Researcher: The target is an archaeal JAB domain-containing protein: MNKHLKFFQEIQDLDVESEEVKREIIEMVTNEYWYLIYTASRLLSREISVLIDCNDEIWVDWGTVSQVKLSPPVGAKLPFKLWVHTHPYNNAYWSFTDRQSLEIAKTILEKALVLGEDGILFAQIQSTFSKVNGEIVRNLSWTEEDVTSWFEHHFKDFERSAN

The starting nanobody, numbered sequentially along its chain, is: QVQLVESGGGLVRTGGSLRLSCAASGSIIKENAIKWYRQAPGLQREWIATILPSGKTNYASSVEGRFTGSRENEETVYLYLNNLEPEDTAVYYCEVFDLETLLFYWGQGTQVTVSS

Computed backbone of the complex, before any changes:
């Protein structure tokens, strides 16, 4: 935690799109410090979008204060293992823009998280059997109601911040 | 426990001005960025301004040019609201991210009402 303290002290003076901010976000993704990514998003007043490709390369992209869409970067390799994005001023929910992104990516994205003030919503590949084609169909599915609170999901970084 | 107190809200006519203040004892305001949000009934919270420890300010496009934030002492941040319009009617909150606890703190808010 102390290695992130200087970053959070300085974050609002940093250029959002600088390599320094990007490196810190990538570090947080690598350690699954989702609450810290949400915190950075709120301090920067910008939605953050993170994409992990099939080669485990991590790509960071930026939205506005209120929206970001999944926009695959040049060079990212399909399929995507994970898409994470933030709603720094809202609870976790799938917005209209988010649902459009998920529909476009439903066959090429294995998992998505949206990070909000109350916690995390998940979208994940589900396998279903198609009686018409006689085969397993794998598509993203998601709900609007199963937000995992910060106390339940990111206990290792959130527990320390609460004490 | 950190406690922020917002004040300075009230009723004004369209085109009027108000000065909001955000105060806390100790060094929490001096050492940290202060953000202002507002929330109208039935709407989600809207970020409107950030005042850095350095005094540098950033604003949402909806209020830029009309609202001005400033640090005038170590325990208080001000938000000057000018050219108010009815859509600015909301409860205004200030918020701080405490680097020691890694938690966000905010006050109970101050009501701003702009009449036609």
């Amino acid at each position: 935690m102390n290695k992130h303290l200087k970053f959070f002290q300085e974050i609002q003076d940093l250029d959002v799109e600088s390599e320094e901010v990007k490196r810190e976000i990538i570090e947080m993704v690598t350690n699954e410090y989702w609450y810290l990514i949400y915190t950075a998003s709120r301090l920067l007043s910008r939605e953050i979008s993170v994409l992990i490709d099939c080669n485990d390369e991590i790509w960071v992209d930026w939205g506005t204060v209120s929206q970001v869409k999944l926009s695959p970067p040049v060079g990212a390799k399909l399929p995507f293992k994970l898409w994470v994005h933030t709603h720094p001023y809202n609870n976790a929910y799938w917005s209209f823009t988010d649902r459009q992104s998920l529909e476009i990516a439903k066959t090429i994205l294995e998992k998505a998280l949206v990070l909000g003030e109350d916690g995390i919503l998940f979208a994940q590949i589900q396998s279903t059997f198609s009686k018409v084609n006689g085969e397993i169909v794998r598509n993203l599915s998601w709900t609007e109601e199963d937000v995992t609170s910060w106390f339940e999901h990111h206990f290792k970084d959130f527990e320390r911040s609460a004490n | 426990q950190v406690q922020l107190v917002e004040s300075g809200g009230g009723l004004v006519r369209t085109g009027g001005s108000l000065r909001l203040s955000c105060a806390a004892s100790g060094s929490i305001i001096k050492e940290n960025a202060i953000k202002w949000y507002r929330q109208a009934p039935g709407l989600q919270r809207e970020w409107i301004a950030t005042i850095l420890p350095s005094g540098k300010t950033n604003y949402a496009s909806s209020v830029e040019g009309r609202f001005t934030g400033s640090r005038e002492n170590e325990e208080t941040v001000y938000l000057y609201l000018n050219n108010l319009e009815p859509e600015d009617t909301a409860v205004y909150y200030c918020e701080v991210f405490d680097l020691e606890t890694l938690l966000f703190y905010w006050g109970q808010g101050t009501q701003v009402t702009v009449s036609s």

Modeller: All structures and outcomes here are computed, and none rests on measurement.

Researcher: Rank K35->M in CDR1 against the starting design, our first reference. Which binds more strongly?

Modeller: The reference is predicted to. Its K35 hydrogen-bonds to the target's S45 and L43 backbone while resting against L43. Methionine cannot donate those bonds, which may be why the mutant has no reliable pose.

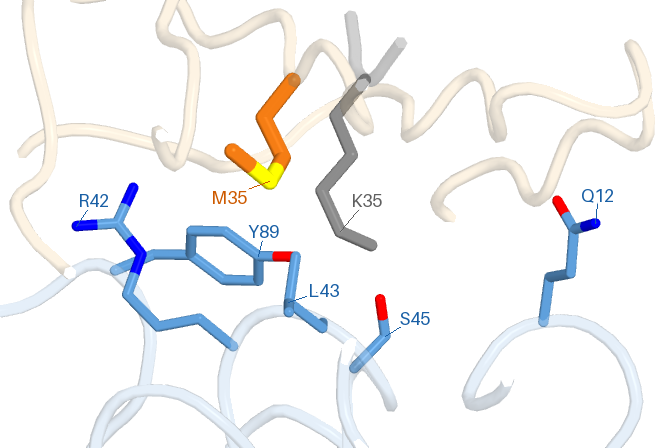
K35->M near target L43 and S45, with the old side chain gray, the new one orange and target residues blue. Each close-up shows one of several predicted models, with close polar atoms joined by dashes; only those that persist from model to model count as bonds in the text.

Researcher: Does F104->R in CDR3 improve binding?

Modeller: No, predicted binding falls sharply. F104 lies against the target's T39, R42 and L43, whereas the mutant cannot be placed confidently. Arginine removes the ring and would put positive charge beside R42.

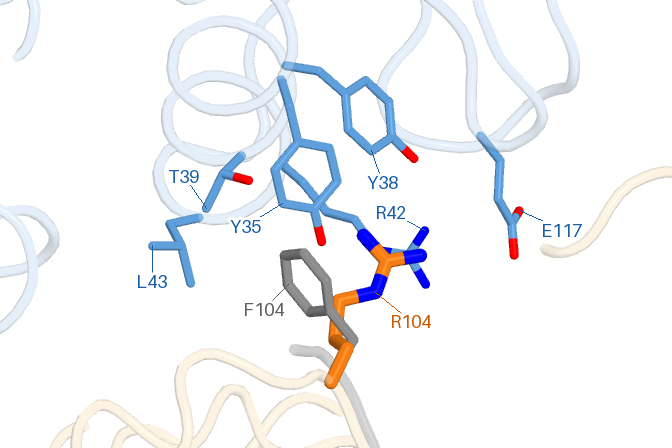
F104->R laid onto the reference pose, near target T39, R42 and L43.

Researcher: How does L52->T in CDR2 affect the bound state?

Modeller: It is greatly stabilised in the prediction, making this the new reference. Leucine only leaned on the target's Q12 and D13; threonine touches D13 and hydrogen-bonds to it. The binder also gains hydrogen bonds from N32 to Q12 and from W47 to target S45, and its P53 meets Q12. A small hydroxyl side chain seems to suit this polar patch.

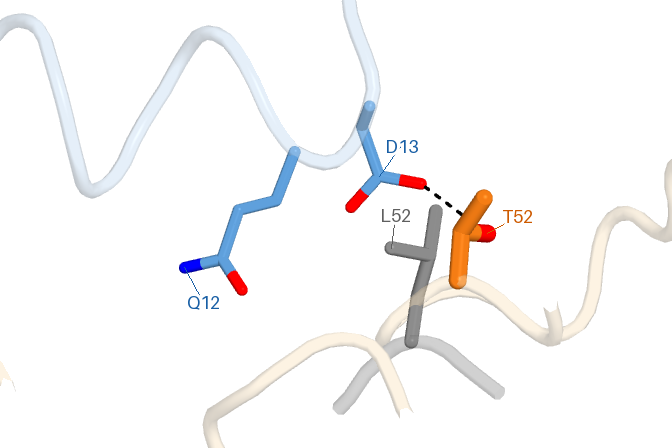
L52->T beside target Q12 and D13.

Researcher: Which ranks higher, F104->L or the reference?

Modeller: The reference, by a wide predicted margin. The ring's contacts with target T39, R42 and L43 give way to an uncertain pose. Leucine is also hydrophobic, so the ring's size and flatness probably matter.

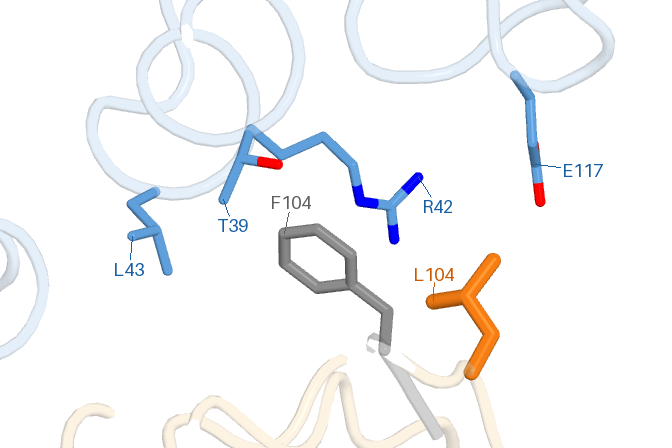
F104->L near target T39, R42 and L43.

Researcher: Is binding better with A33->S in CDR1?

Modeller: No, it is expected to decline. Alanine touches the target's Q12 and bonds to it through the backbone; serine also touches and hydrogen-bonds to it. Elsewhere, binder K35 gains a bond to the target's R42 backbone, but binder P53 and S54 lose their hold on D13. That loss may outweigh the gains.

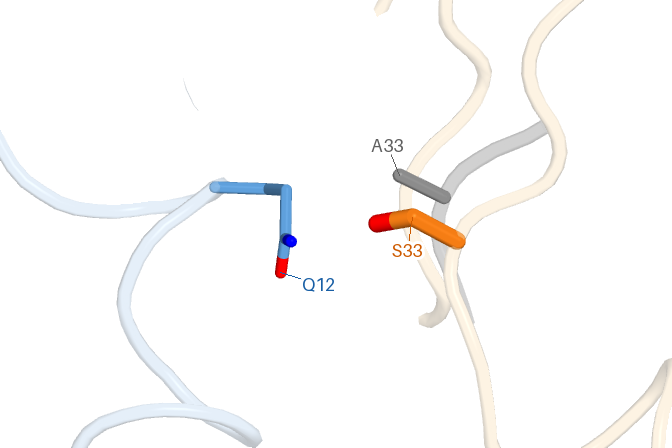
A33->S beside target Q12.

Researcher: What does T52->K do to the complex?

Modeller: It is predicted to destabilise it. Lysine still touches the target's D13 but loses threonine's hydrogen bond, and binder W47 loses its bond to target S45. A well-placed hydroxyl apparently serves better than an opposite charge on a long chain.

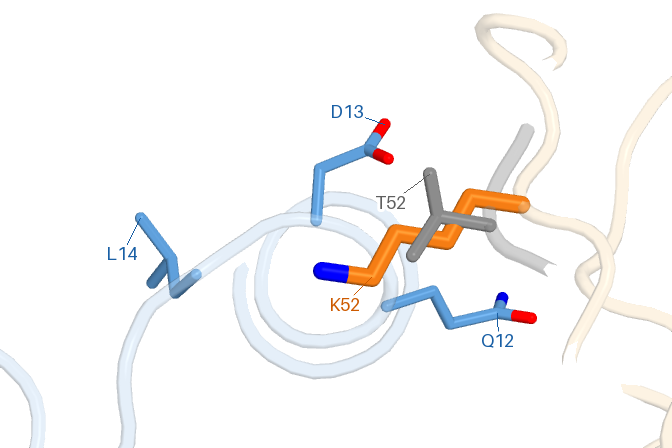
T52->K near target Q12 and D13.

Researcher: How does F104->D rank against the reference?

Modeller: Far below it in predicted binding, with no dependable pose. Aspartate might attract the target's R42, but it probably cannot replace the ring's broad contact with T39, R42 and L43.

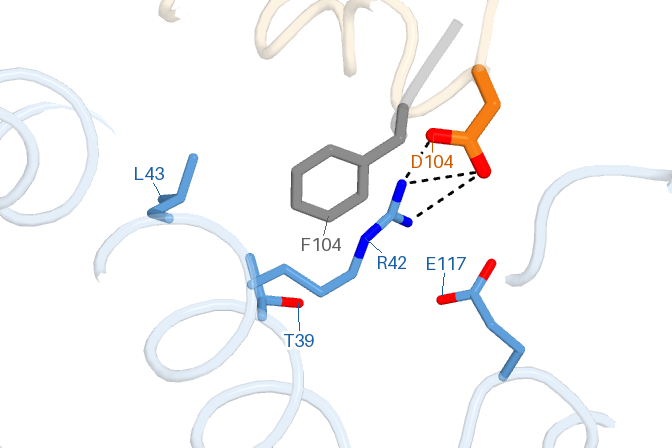
F104->D near target T39, R42 and L43.

Researcher: Does K35->F improve binding?

Modeller: Yes, predicted binding improves, and this becomes the reference. Lysine's bonds to target L43 and S45 are exchanged for a ring resting on R42 and Y89. Binder T50 gains a hydrogen bond to Y89, and binder R45 no longer sits near the like-charged R42, although binder E95 now approaches target E117. Since methionine fared worse than lysine, aromatic shape seems to count beyond hydrophobicity.

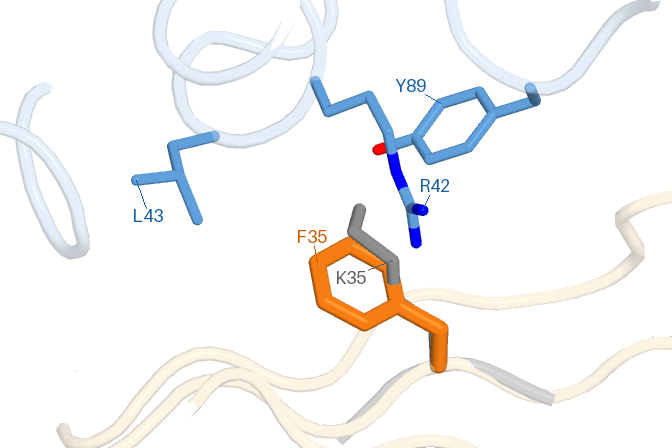
K35->F near target R42, L43 and Y89, with the old binder laid onto the new pose.

Researcher: What is the impact of A33->L on the bound state?

Modeller: It is heavily destabilised in the model. Alanine's backbone bonds to the target's Q12, while the leucine mutant finds no convincing pose. There is probably too little room for a bulky side chain.

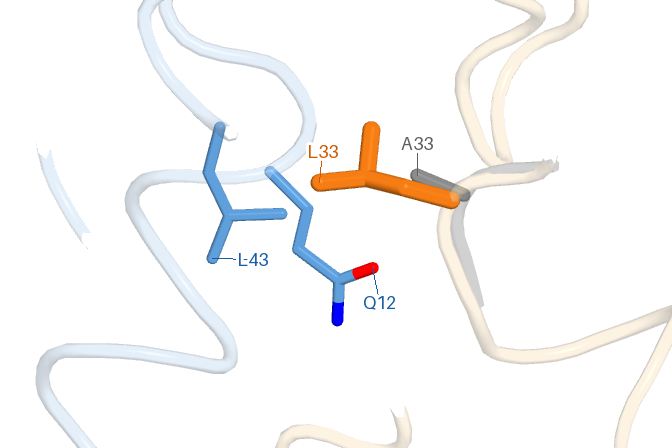
A33->L laid onto the reference pose, near target Q12 and L43.

Researcher: Which binds more strongly, K56->E in CDR2 or the reference?

Modeller: Neither; they look equivalent in the prediction, so the reference stays. Lysine bonds to the backbone of target D13 and glutamate makes no lasting contact, suggesting that this bond contributes little.

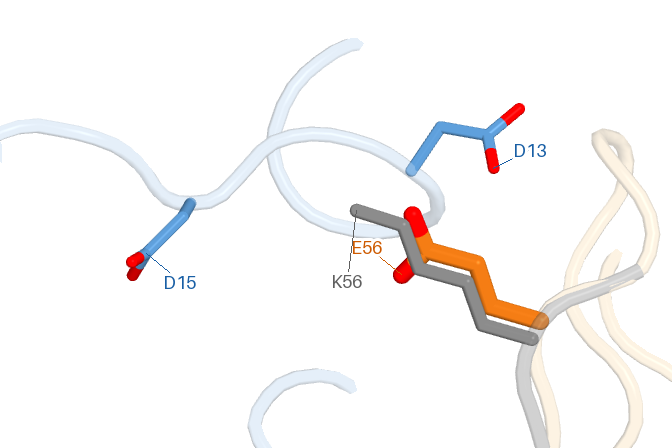
K56->E near target D13 and D15.

Researcher: Does F104->Y give better binding?

Modeller: No, it is predicted to be much weaker. Tyrosine keeps the contacts with target T39 and R42, reaches target Y35 and hydrogen-bonds to T39. However, binder P53, F97 and L102 lose touch with target D13, Q12 and L5 respectively, though L102 picks up F158. Accommodating the hydroxyl may disturb the wider fit, but the contacts do not fully explain so large a drop.

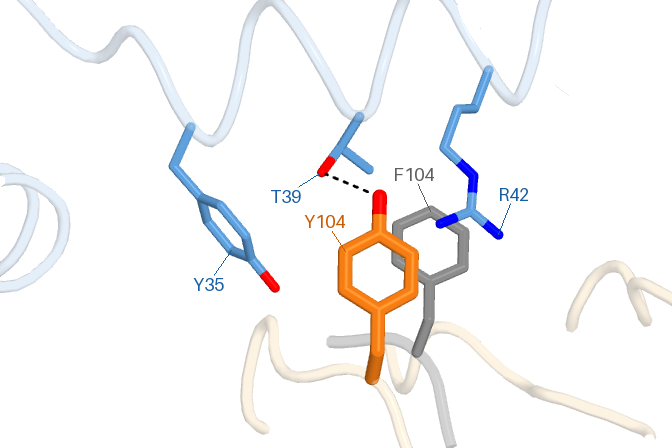
F104->Y beside target Y35, T39 and R42.

Researcher: How do A33->S, N58->D and F97->V together affect the bound state?

Modeller: They are predicted to stabilise it, and all are carried into the new reference. Binder S33 keeps the backbone bond to target Q12. In CDR2, N58 only grazed target S45, whereas D58 hydrogen-bonds to it and forms a salt bridge with R46. In CDR3, F97 covered target F8, Q12, T39 and L43; valine just brushes L43, which binder L99 now contacts. The salt bridge is a plausible contributor, but no change can be credited separately, and A33->S alone did worse in an earlier reference.

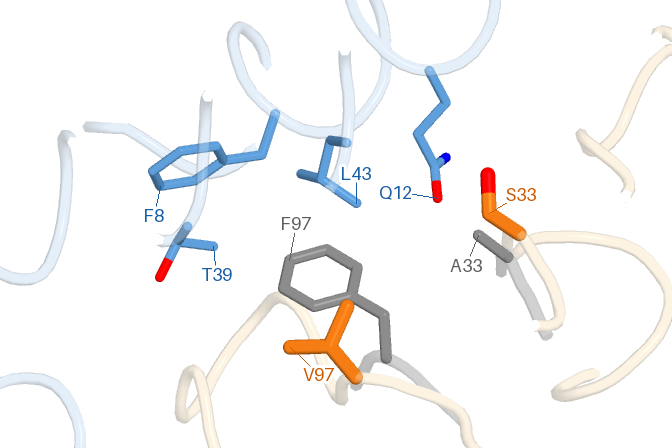
F97->V and A33->S near target F8, Q12, T39 and L43.

Researcher: Rank the combination of T50->F, E95->W and L99->R against the reference.

Modeller: The reference is expected to bind far more strongly, and the mutant's pose is unresolved. In the reference, T50 in CDR2 hydrogen-bonds to target Y89. In CDR3, E95 forms a salt bridge with target R42, and L99 nestles against F8, Q9 and L43. The changes remove a hydroxyl and an acid and put charge into a largely hydrophobic patch, so any of them could be responsible.

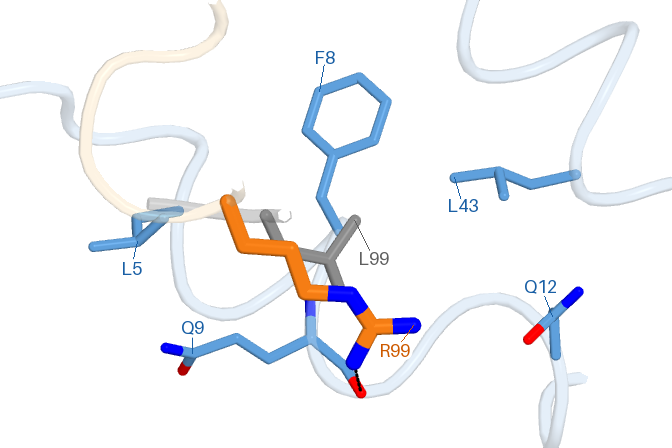
L99->R near target L5, F8, Q9, Q12 and L43.

Researcher: Is binding improved by E31->Y in CDR1?

Modeller: No, predicted binding is on a par, and E31 stays. Both residues bond to the target's Q12 through their backbone, so the side chain probably matters little.

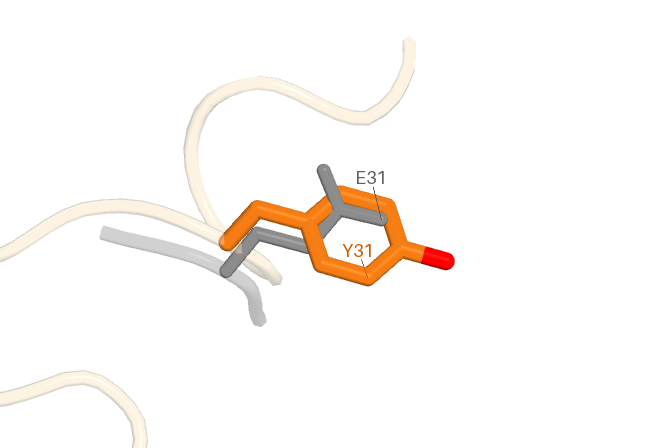
E31->Y, with no target residue close enough to be drawn.

Researcher: What does T57->V in CDR2 do to the bound state?

Modeller: It is essentially unaltered in the model, and we keep the reference. Neither threonine nor valine makes sustained contact with the target.

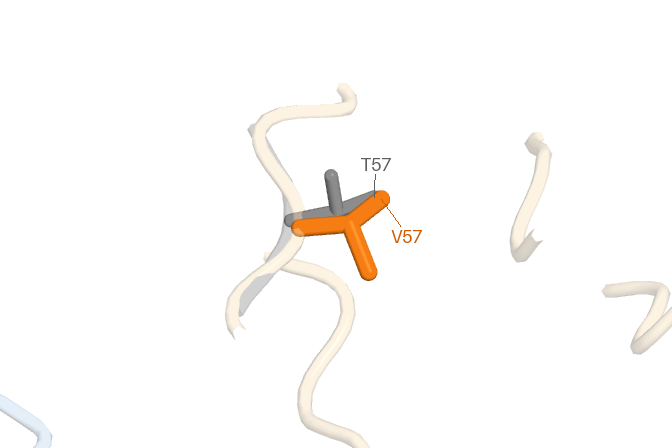
T57->V, with no target residue near enough to show.

Researcher: Which ranks higher, F35->Q or the reference?

Modeller: The reference, with much stronger predicted binding. Glutamine replaces the ring's contact with target Y89 by hydrogen bonds to S45, Y89 and the backbone of R42 and L43. But the pose moves: binder E31 and S33 lose their bonds to target Q12, binder Y37 loses its bond to R42, and binder R45 again approaches that arginine. The new bonds seem to come at the expense of the overall fit.

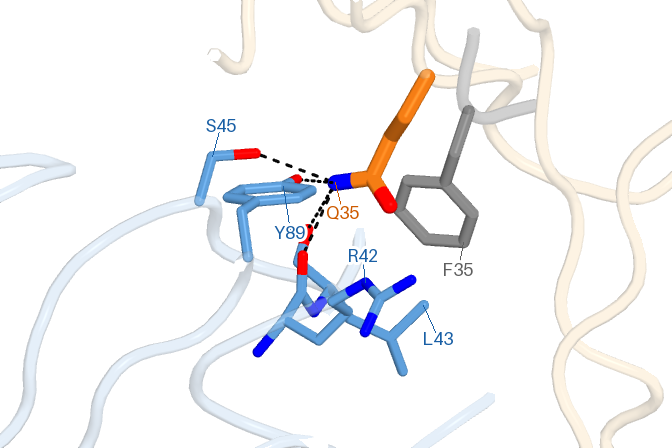
F35->Q near target R42, L43, S45 and Y89.

Researcher: Which design is best overall?

Modeller: The one carrying A33->S, K35->F, L52->T, N58->D and F97->V. It is predicted to bind far better than the start, with a confidently modelled interface: QVQLVESGGGLVRTGGSLRLSCAASGSIIKENSIFWYRQAPGLQREWIATITPSGKTDYASSVEGRFTGSRENEETVYLYLNNLEPEDTAVYYCEVVDLETLLFYWGQGTQVTVSS

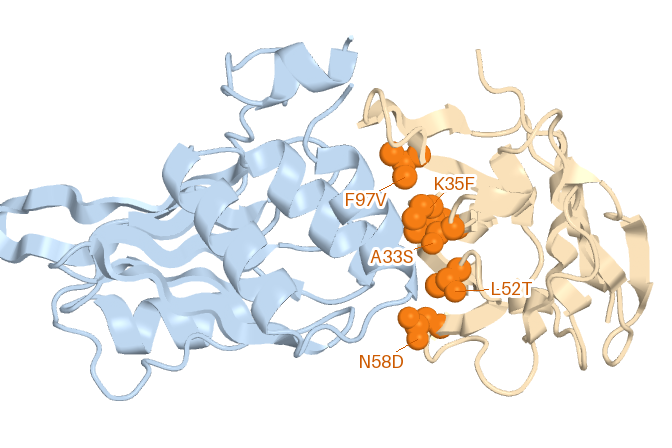
The final complex, with the target pale blue, the binder pale orange and side chains that differ from the start as orange spheres.

Researcher: What does this target want from a binder?

Modeller: The predictions favor phenylalanine at binder position 104, against the target's R42, and at 35, against its Y89, which binder Y37, W47 and T50 also contact. At the target's Q12 and D13, they favor threonine at 52 and a small residue at 33, with backbone bonds from CDR1 and CDR2.

The best model also pairs binder E95 and D58 with target R42 and R46, and sets binder L99 and L102 against target F8, though these contributions are not isolated. Binder positions 31, 56 and 57 appear tolerant of the changes tried.

The predictions argue against replacing F104, even with tyrosine, against bulk at 33, against leucine or lysine at 52, and against flexible side chains at 35. Extra hydrogen bonds are not expected to help if the rest of the interface loosens to make them.